The target is a CENP-V/GFA domain-containing protein.

Target sequence: MTTYPGSCHCGAIKIAYTTDKAPEAMRVGRCACSFCRRHGARTSGDPAGSVEFRAEPGSLSRYRFGLGITDYLLCAKCGTYVGAVMPDDNGQESGQLGIVNVNSLDIRDTFDPAPPLHVYDGEDEARRRARRRKFWMKTTVIA

Starting minibinder: GHHHESARELARAITRRYYELALEADDDVEELYEEFARVYAEFRREPSEEGYDELLEILERLEN

All structures and changes in binding are computed predictions, unconfirmed by experiment.

## Mutant 1

With threonine 15 to isoleucine, alanine 25 to leucine and glutamate 34 to aspartate, predicted binding stays about level, and the starting design remains the current lead. Ile15 lacks the hydroxyl that bonded to the backbone of target Glu24, and the shorter Asp34 loses salt bridges to target Lys21 and Arg27. Leu25 gains packing against target Lys134 and Phe135, which may offset these losses.

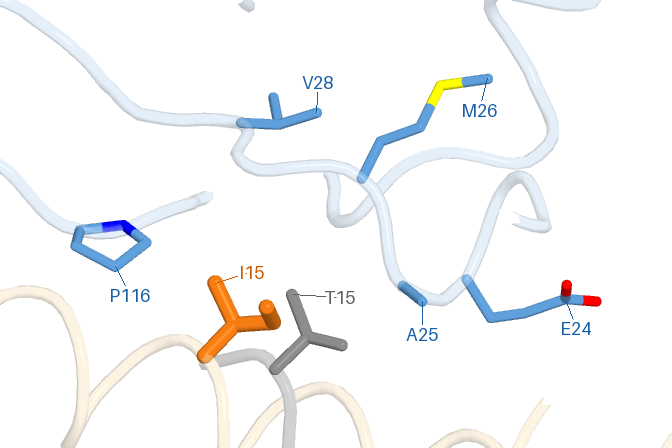
Threonine 15 to isoleucine near target Glu24 and Ala25, with the old side chain gray, the new one orange and target residues blue. Throughout, dashed lines are the polar contacts of just the one model drawn; the text goes by what most predictions agree on, which may be fewer bonds.

## Mutant 2

With alanine 22 to leucine in place, the binder is predicted to underperform the current lead. Either loop residue touches target Phe135, but neighboring binder Leu23 loses contact with target Arg131. The added bulk may shift the loop.

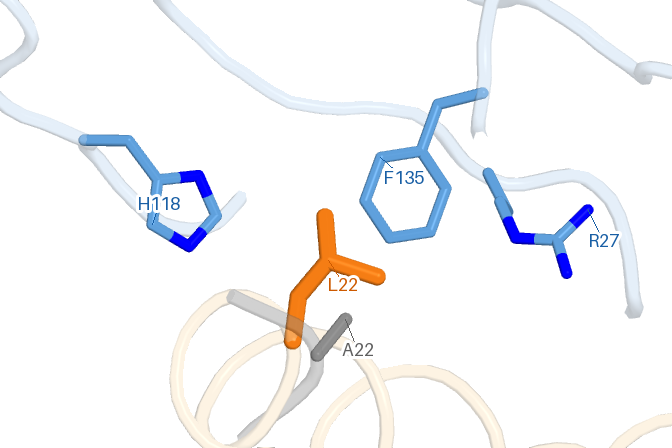
Alanine 22 to leucine, with target Arg27, His118 and Phe135.

## Mutant 3

With arginine 16 to lysine, tyrosine 18 to glutamate and tyrosine 19 to isoleucine, modelled binding is far weaker than in the current lead. The mutant cannot be placed reliably on the target. Before the swaps, these first-helix residues form a salt bridge to target Asp112 and cover target Arg27 to Gly29, Pro116 and His118. Changing all three probably disrupts this patch.

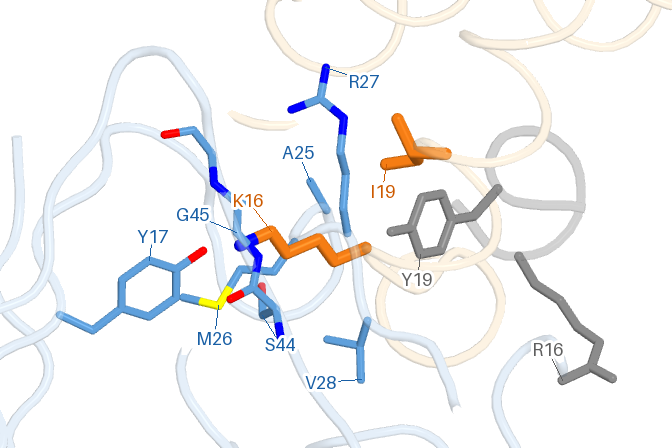
Tyrosine 19 to isoleucine and arginine 16 to lysine, overlaid on the earlier pose near target Met26, Arg27 and Val28.

## Mutant 4

Between the current lead and the phenylalanine 36 to serine mutant, the better predicted binder is the lead. Phe36, on the second helix, rests against target Ala25, whereas the small, polar serine makes no lasting contact. Lost nonpolar packing may explain the decline in this background.

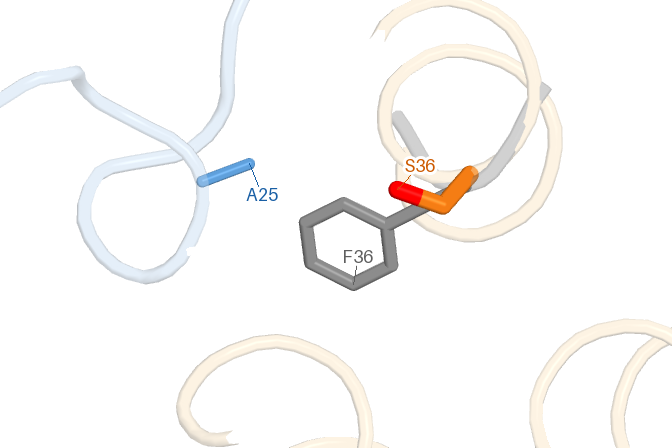
Phenylalanine 36 to serine, with target Ala25.

## Mutant 5

With tyrosine 19 to glutamate, predicted binding goes up, and this mutant becomes the current lead. Glu19 keeps the packing against target Arg27, Val28, Gly29 and His118 and adds Pro116. It also hydrogen bonds to target His118, where tyrosine had a backbone-mediated bond. An acid plausibly suits the positive surroundings of target Arg27, although no salt bridge between them appears here.

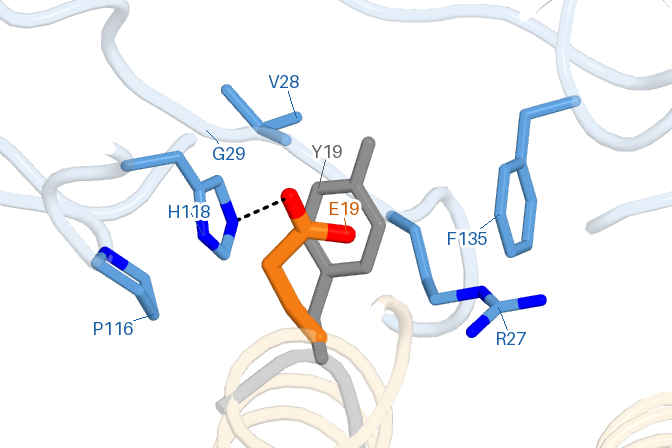
Tyrosine 19 to glutamate, with target Arg27, Pro116 and His118.

## Mutant 6

Carrying glutamate 20 to threonine, the binder is expected to fall short of the current lead. Glu20, on the first helix, lies against target Pro116, which the shorter threonine hardly reaches. Binder Tyr18 also loses a backbone hydrogen bond with target Arg27, and both losses may contribute.

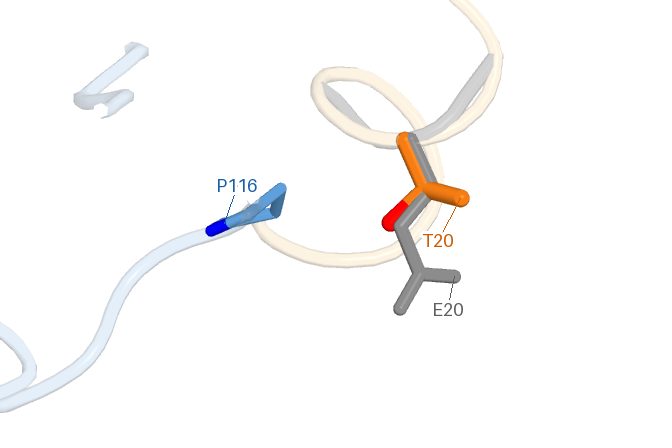
Glutamate 20 to threonine, with target Pro116.

## Mutant 7

In the leucine 23 to glutamate mutant, computed binding is about as strong as in the current lead, so the swap is not kept. The loop residue trades contact with target His118 for Phe135, still touches Arg131 and gains a hydrogen bond to Tyr120. Elsewhere, salt bridges form with target Arg27 and Lys134 while backbone hydrogen bonds to both disappear, suggesting an even exchange.

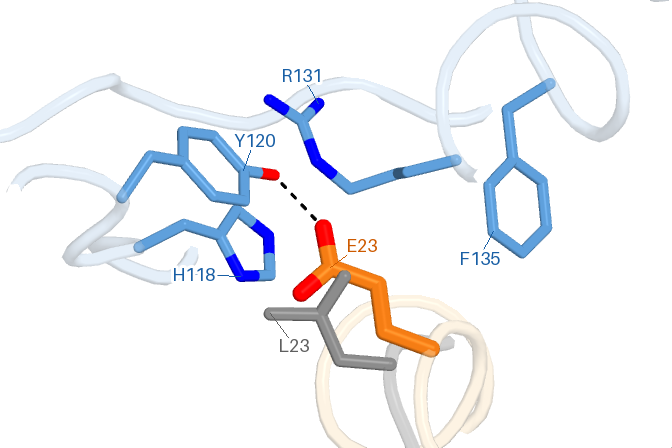
Leucine 23 to glutamate, with target His118, Tyr120, Arg131 and Phe135.

## Mutant 8

Set against a mutant with glutamate 19 to arginine, glutamate 30 to tyrosine and tyrosine 40 to lysine, the current lead is by far the better predicted binder. No dependable bound structure emerges. The swaps put a positive charge near target Arg27, remove an acid paired with it, and take away the ring against target Ala22 and Glu24. Any of these could be responsible.

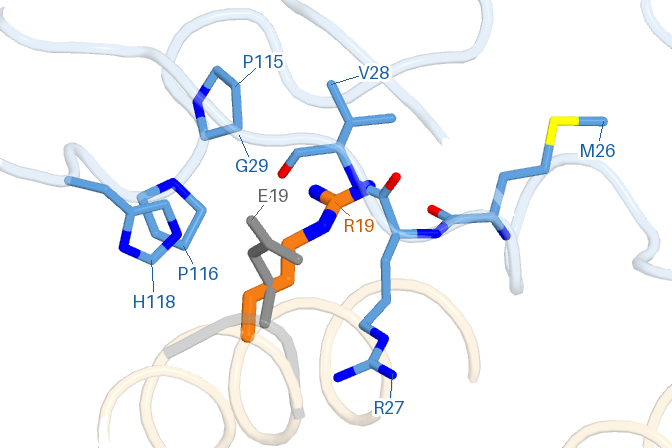
Glutamate 19 to arginine, overlaid on the earlier pose near target Arg27 and His118.

## Mutant 9

With leucine 23 to glutamate, glutamate 30 to aspartate and phenylalanine 36 to serine, predicted binding rises, and all three swaps join Glu19 in the current lead. Glu23 forms a salt bridge with target Arg131, despite lying near target Glu123. Asp30 pairs with target Lys134, whereas Glu30 paired with target Arg27, which now bridges to binder Glu19. Ser36 makes no stable contact.

Alone, Glu23 is about neutral, and Ser36 is unfavorable in the starting design. The gain may come from the rearranged charge pairs, but no single swap can be credited.

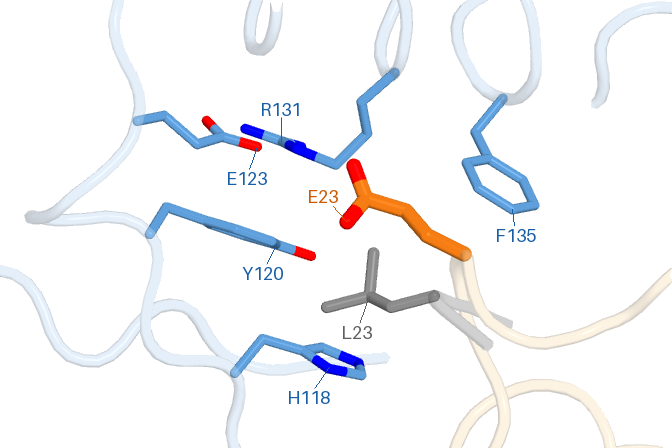
Leucine 23 to glutamate, with target Tyr120, Glu123 and Arg131.

## Mutant 10

With arginine 8 to histidine, tyrosine 18 to methionine and glutamate 19 to glutamine in place, the binder is predicted to trail the current lead by a wide margin. Its position on the target is uncertain. In the lead, Arg8 touches target Glu24, while Tyr18 and Glu19 engage target Arg27. Neutral glutamine cannot keep the Glu19 salt bridge, one possible cause among the three swaps.

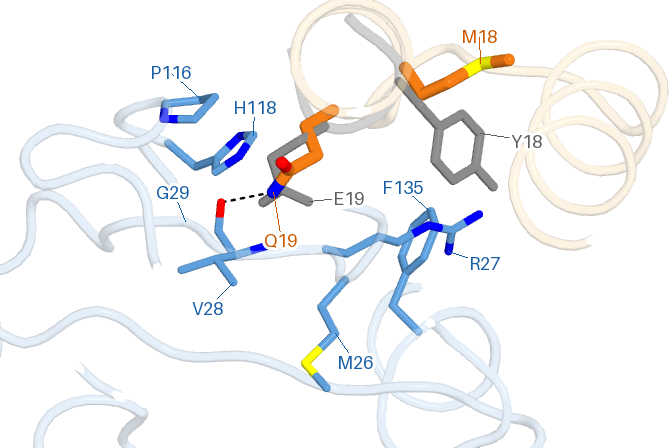
Glutamate 19 to glutamine and tyrosine 18 to methionine, with target Arg27 and His118.

## Mutant 11

In the tyrosine 40 to lysine mutant, modelled binding is much weaker than in the current lead. Tyr40, on the second helix, lies against target Ala22 and Glu24 and hydrogen bonds to the latter. Lysine gains a salt bridge to that glutamate but loses the alanine contact. A flexible charged chain, costly to strip of water, may be a poor substitute for the ring, though the contacts do not explain so large a drop.

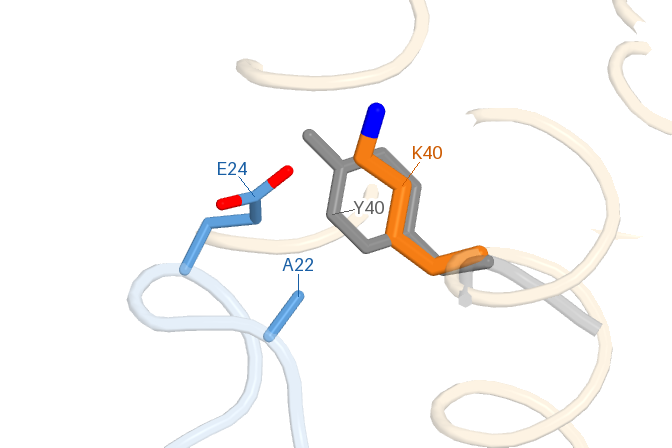
Tyrosine 40 to lysine, with target Ala22 and Glu24.

## Mutant 12

Of the current lead and the arginine 8 to lysine mutant, neither is clearly the better predicted binder, and the lead stands. Both side chains reach from the first helix to touch target Glu24, so either long, positive residue appears adequate.

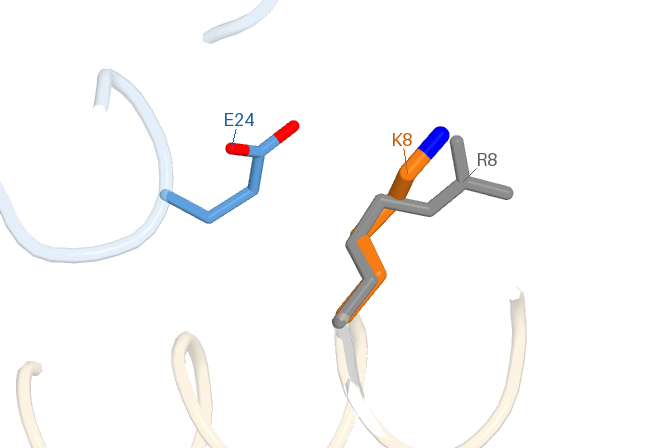
Arginine 8 to lysine, with target Glu24.

## Mutant 13

With histidine 2 to tyrosine, histidine 4 to glutamine and glutamate 19 to serine, predicted binding goes down. Binder positions 2 and 4 make no persistent contact before or after, which points to position 19 without isolating it. Serine bonds to the backbone of target Val28, but gives up the salt bridge to target Arg27 and most of the glutamate's packing.

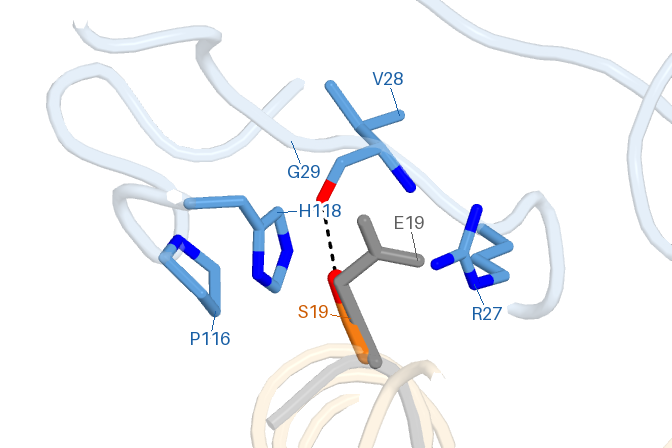
Glutamate 19 to serine, with target Arg27, Val28 and His118.

## Mutant 14

With arginine 8 to lysine, glutamate 24 to glutamine and tyrosine 40 to valine, the binder is predicted to roughly match the current lead, which is retained. Binder position 24 stays off the interface, while Lys8 and Val40 both touch target Glu24. Valine loses the tyrosine's hydrogen bond and its contact with target Ala22, but binder Ala11 and Thr15 gain contacts with target Glu24. Since Lys40 also loses the alanine contact, its poor result may owe more to charge than to the missing ring.

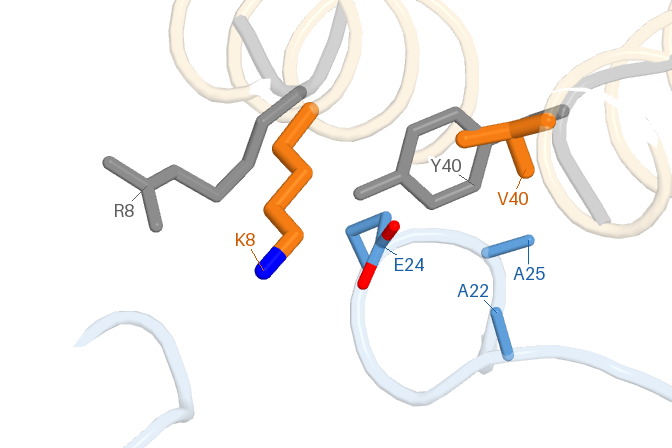
Tyrosine 40 to valine and arginine 8 to lysine, with target Ala22, Glu24 and Ala25.

## Mutant 15

With threonine 15 to isoleucine, arginine 16 to glutamate and alanine 22 to glutamine, computed binding is far weaker than in the current lead. Arg16 pairs with target Asp112, bonds to the backbone of Ala114 and rests on Pro116. Glu16 does none of this and may be repelled by the aspartate. Ile15 loses contact with target Ala25, and binder Glu19 no longer packs against target Arg27 to Gly29, although Gln22 gains a hydrogen bond to target His118. Charge reversal is a likely cause but is not tested alone.

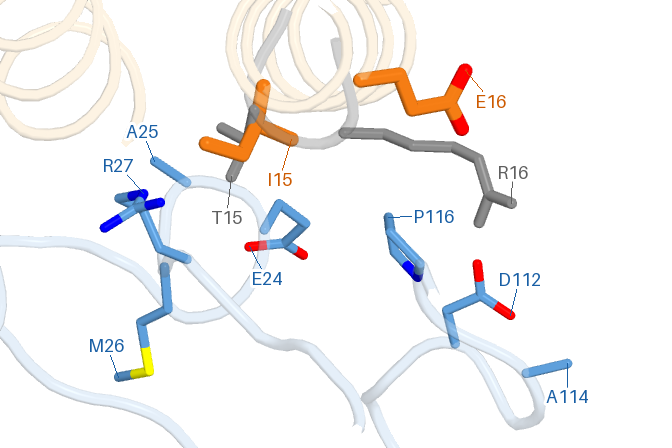
Threonine 15 to isoleucine and arginine 16 to glutamate, with target Arg27, Asp112 and Pro116.

## Mutant 16

Between the current lead and the glutamate 54 to glutamine mutant, the prediction favors neither, and the swap is dropped. This third-helix position has no steady contact with the target in either form.

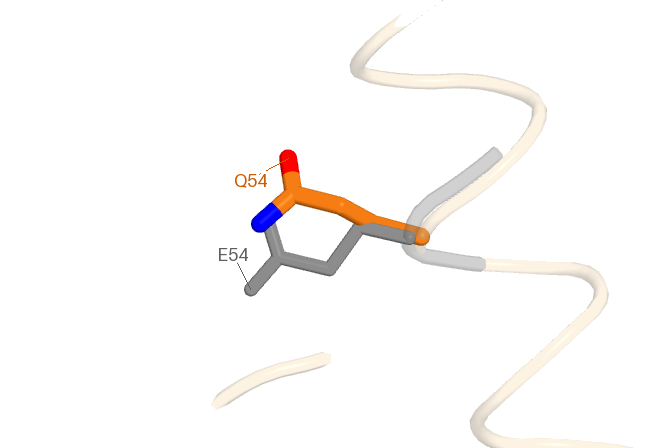
Glutamate 54 to glutamine, with no target residue near enough to draw.

## Mutant 17

With aspartate 28 to glutamate, alanine 41 to valine and arginine 45 to glutamate, predicted binding stays about the same, and the lead is unchanged. On the binder's second helix, positions 28 and 45 remain out of contact, and Val41 only grazes target Asp20 and Ala22. Binder Tyr40 loses its hydrogen bond to target Glu24, again suggesting that this bond is dispensable.

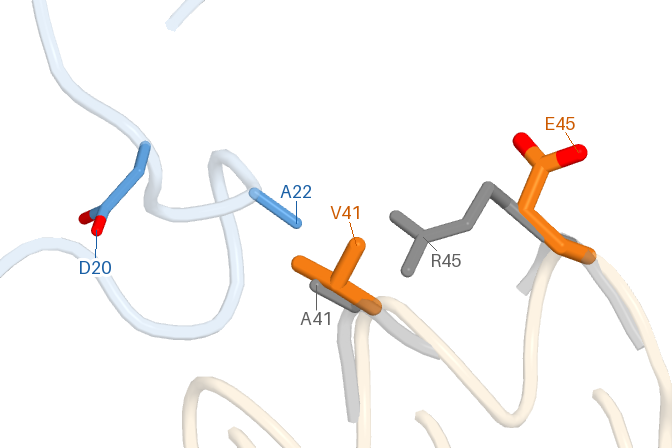
Alanine 41 to valine and arginine 45 to glutamate, with target Asp20 and Ala22.

## Final design and target preferences

The best design is mutant 9, predicted to bind far better than the start. It carries tyrosine 19 to glutamate, leucine 23 to glutamate, glutamate 30 to aspartate and phenylalanine 36 to serine.

Final sequence: GHHHESARELARAITRRYEELAEEADDDVDELYEESARVYAEFRREPSEEGYDELLEILERLEN

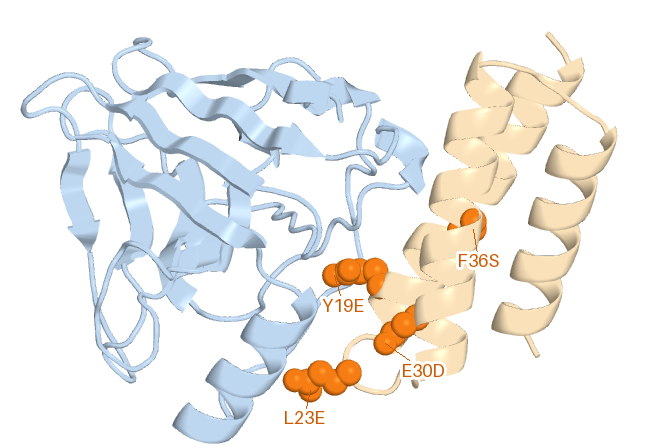
The final complex, with the target pale blue, the binder pale orange and side chains that differ from the start as orange spheres.

The predictions favor binder acids facing the target's basic residues: Glu19 with Arg27, Glu23 with Arg131, Asp30 with Lys134 and Glu34 with Lys21. Glutamate at binder position 19 has the clearest support, combining charge with enough length to pack and to bond to target His118. Glu23 and Asp30 are favored as part of a combination that includes Ser36.

Around these pairs, the favored binder keeps Arg16 opposite target Asp112, Tyr18 against target Arg27 and a side chain at position 20 long enough to reach target Pro116. Binder position 22 appears to prefer a small residue, and position 40 an uncharged one that can pack. Binder Arg12 and Tyr33 bond to the target backbone but are never varied.

The predictions argue against leucine at 22, threonine at 20 and lysine at 40. On the less direct evidence of combined swaps, they also disfavor reversing the charge at 16 and removing or reversing it at 19. Swaps away from the interface offer no predicted gain.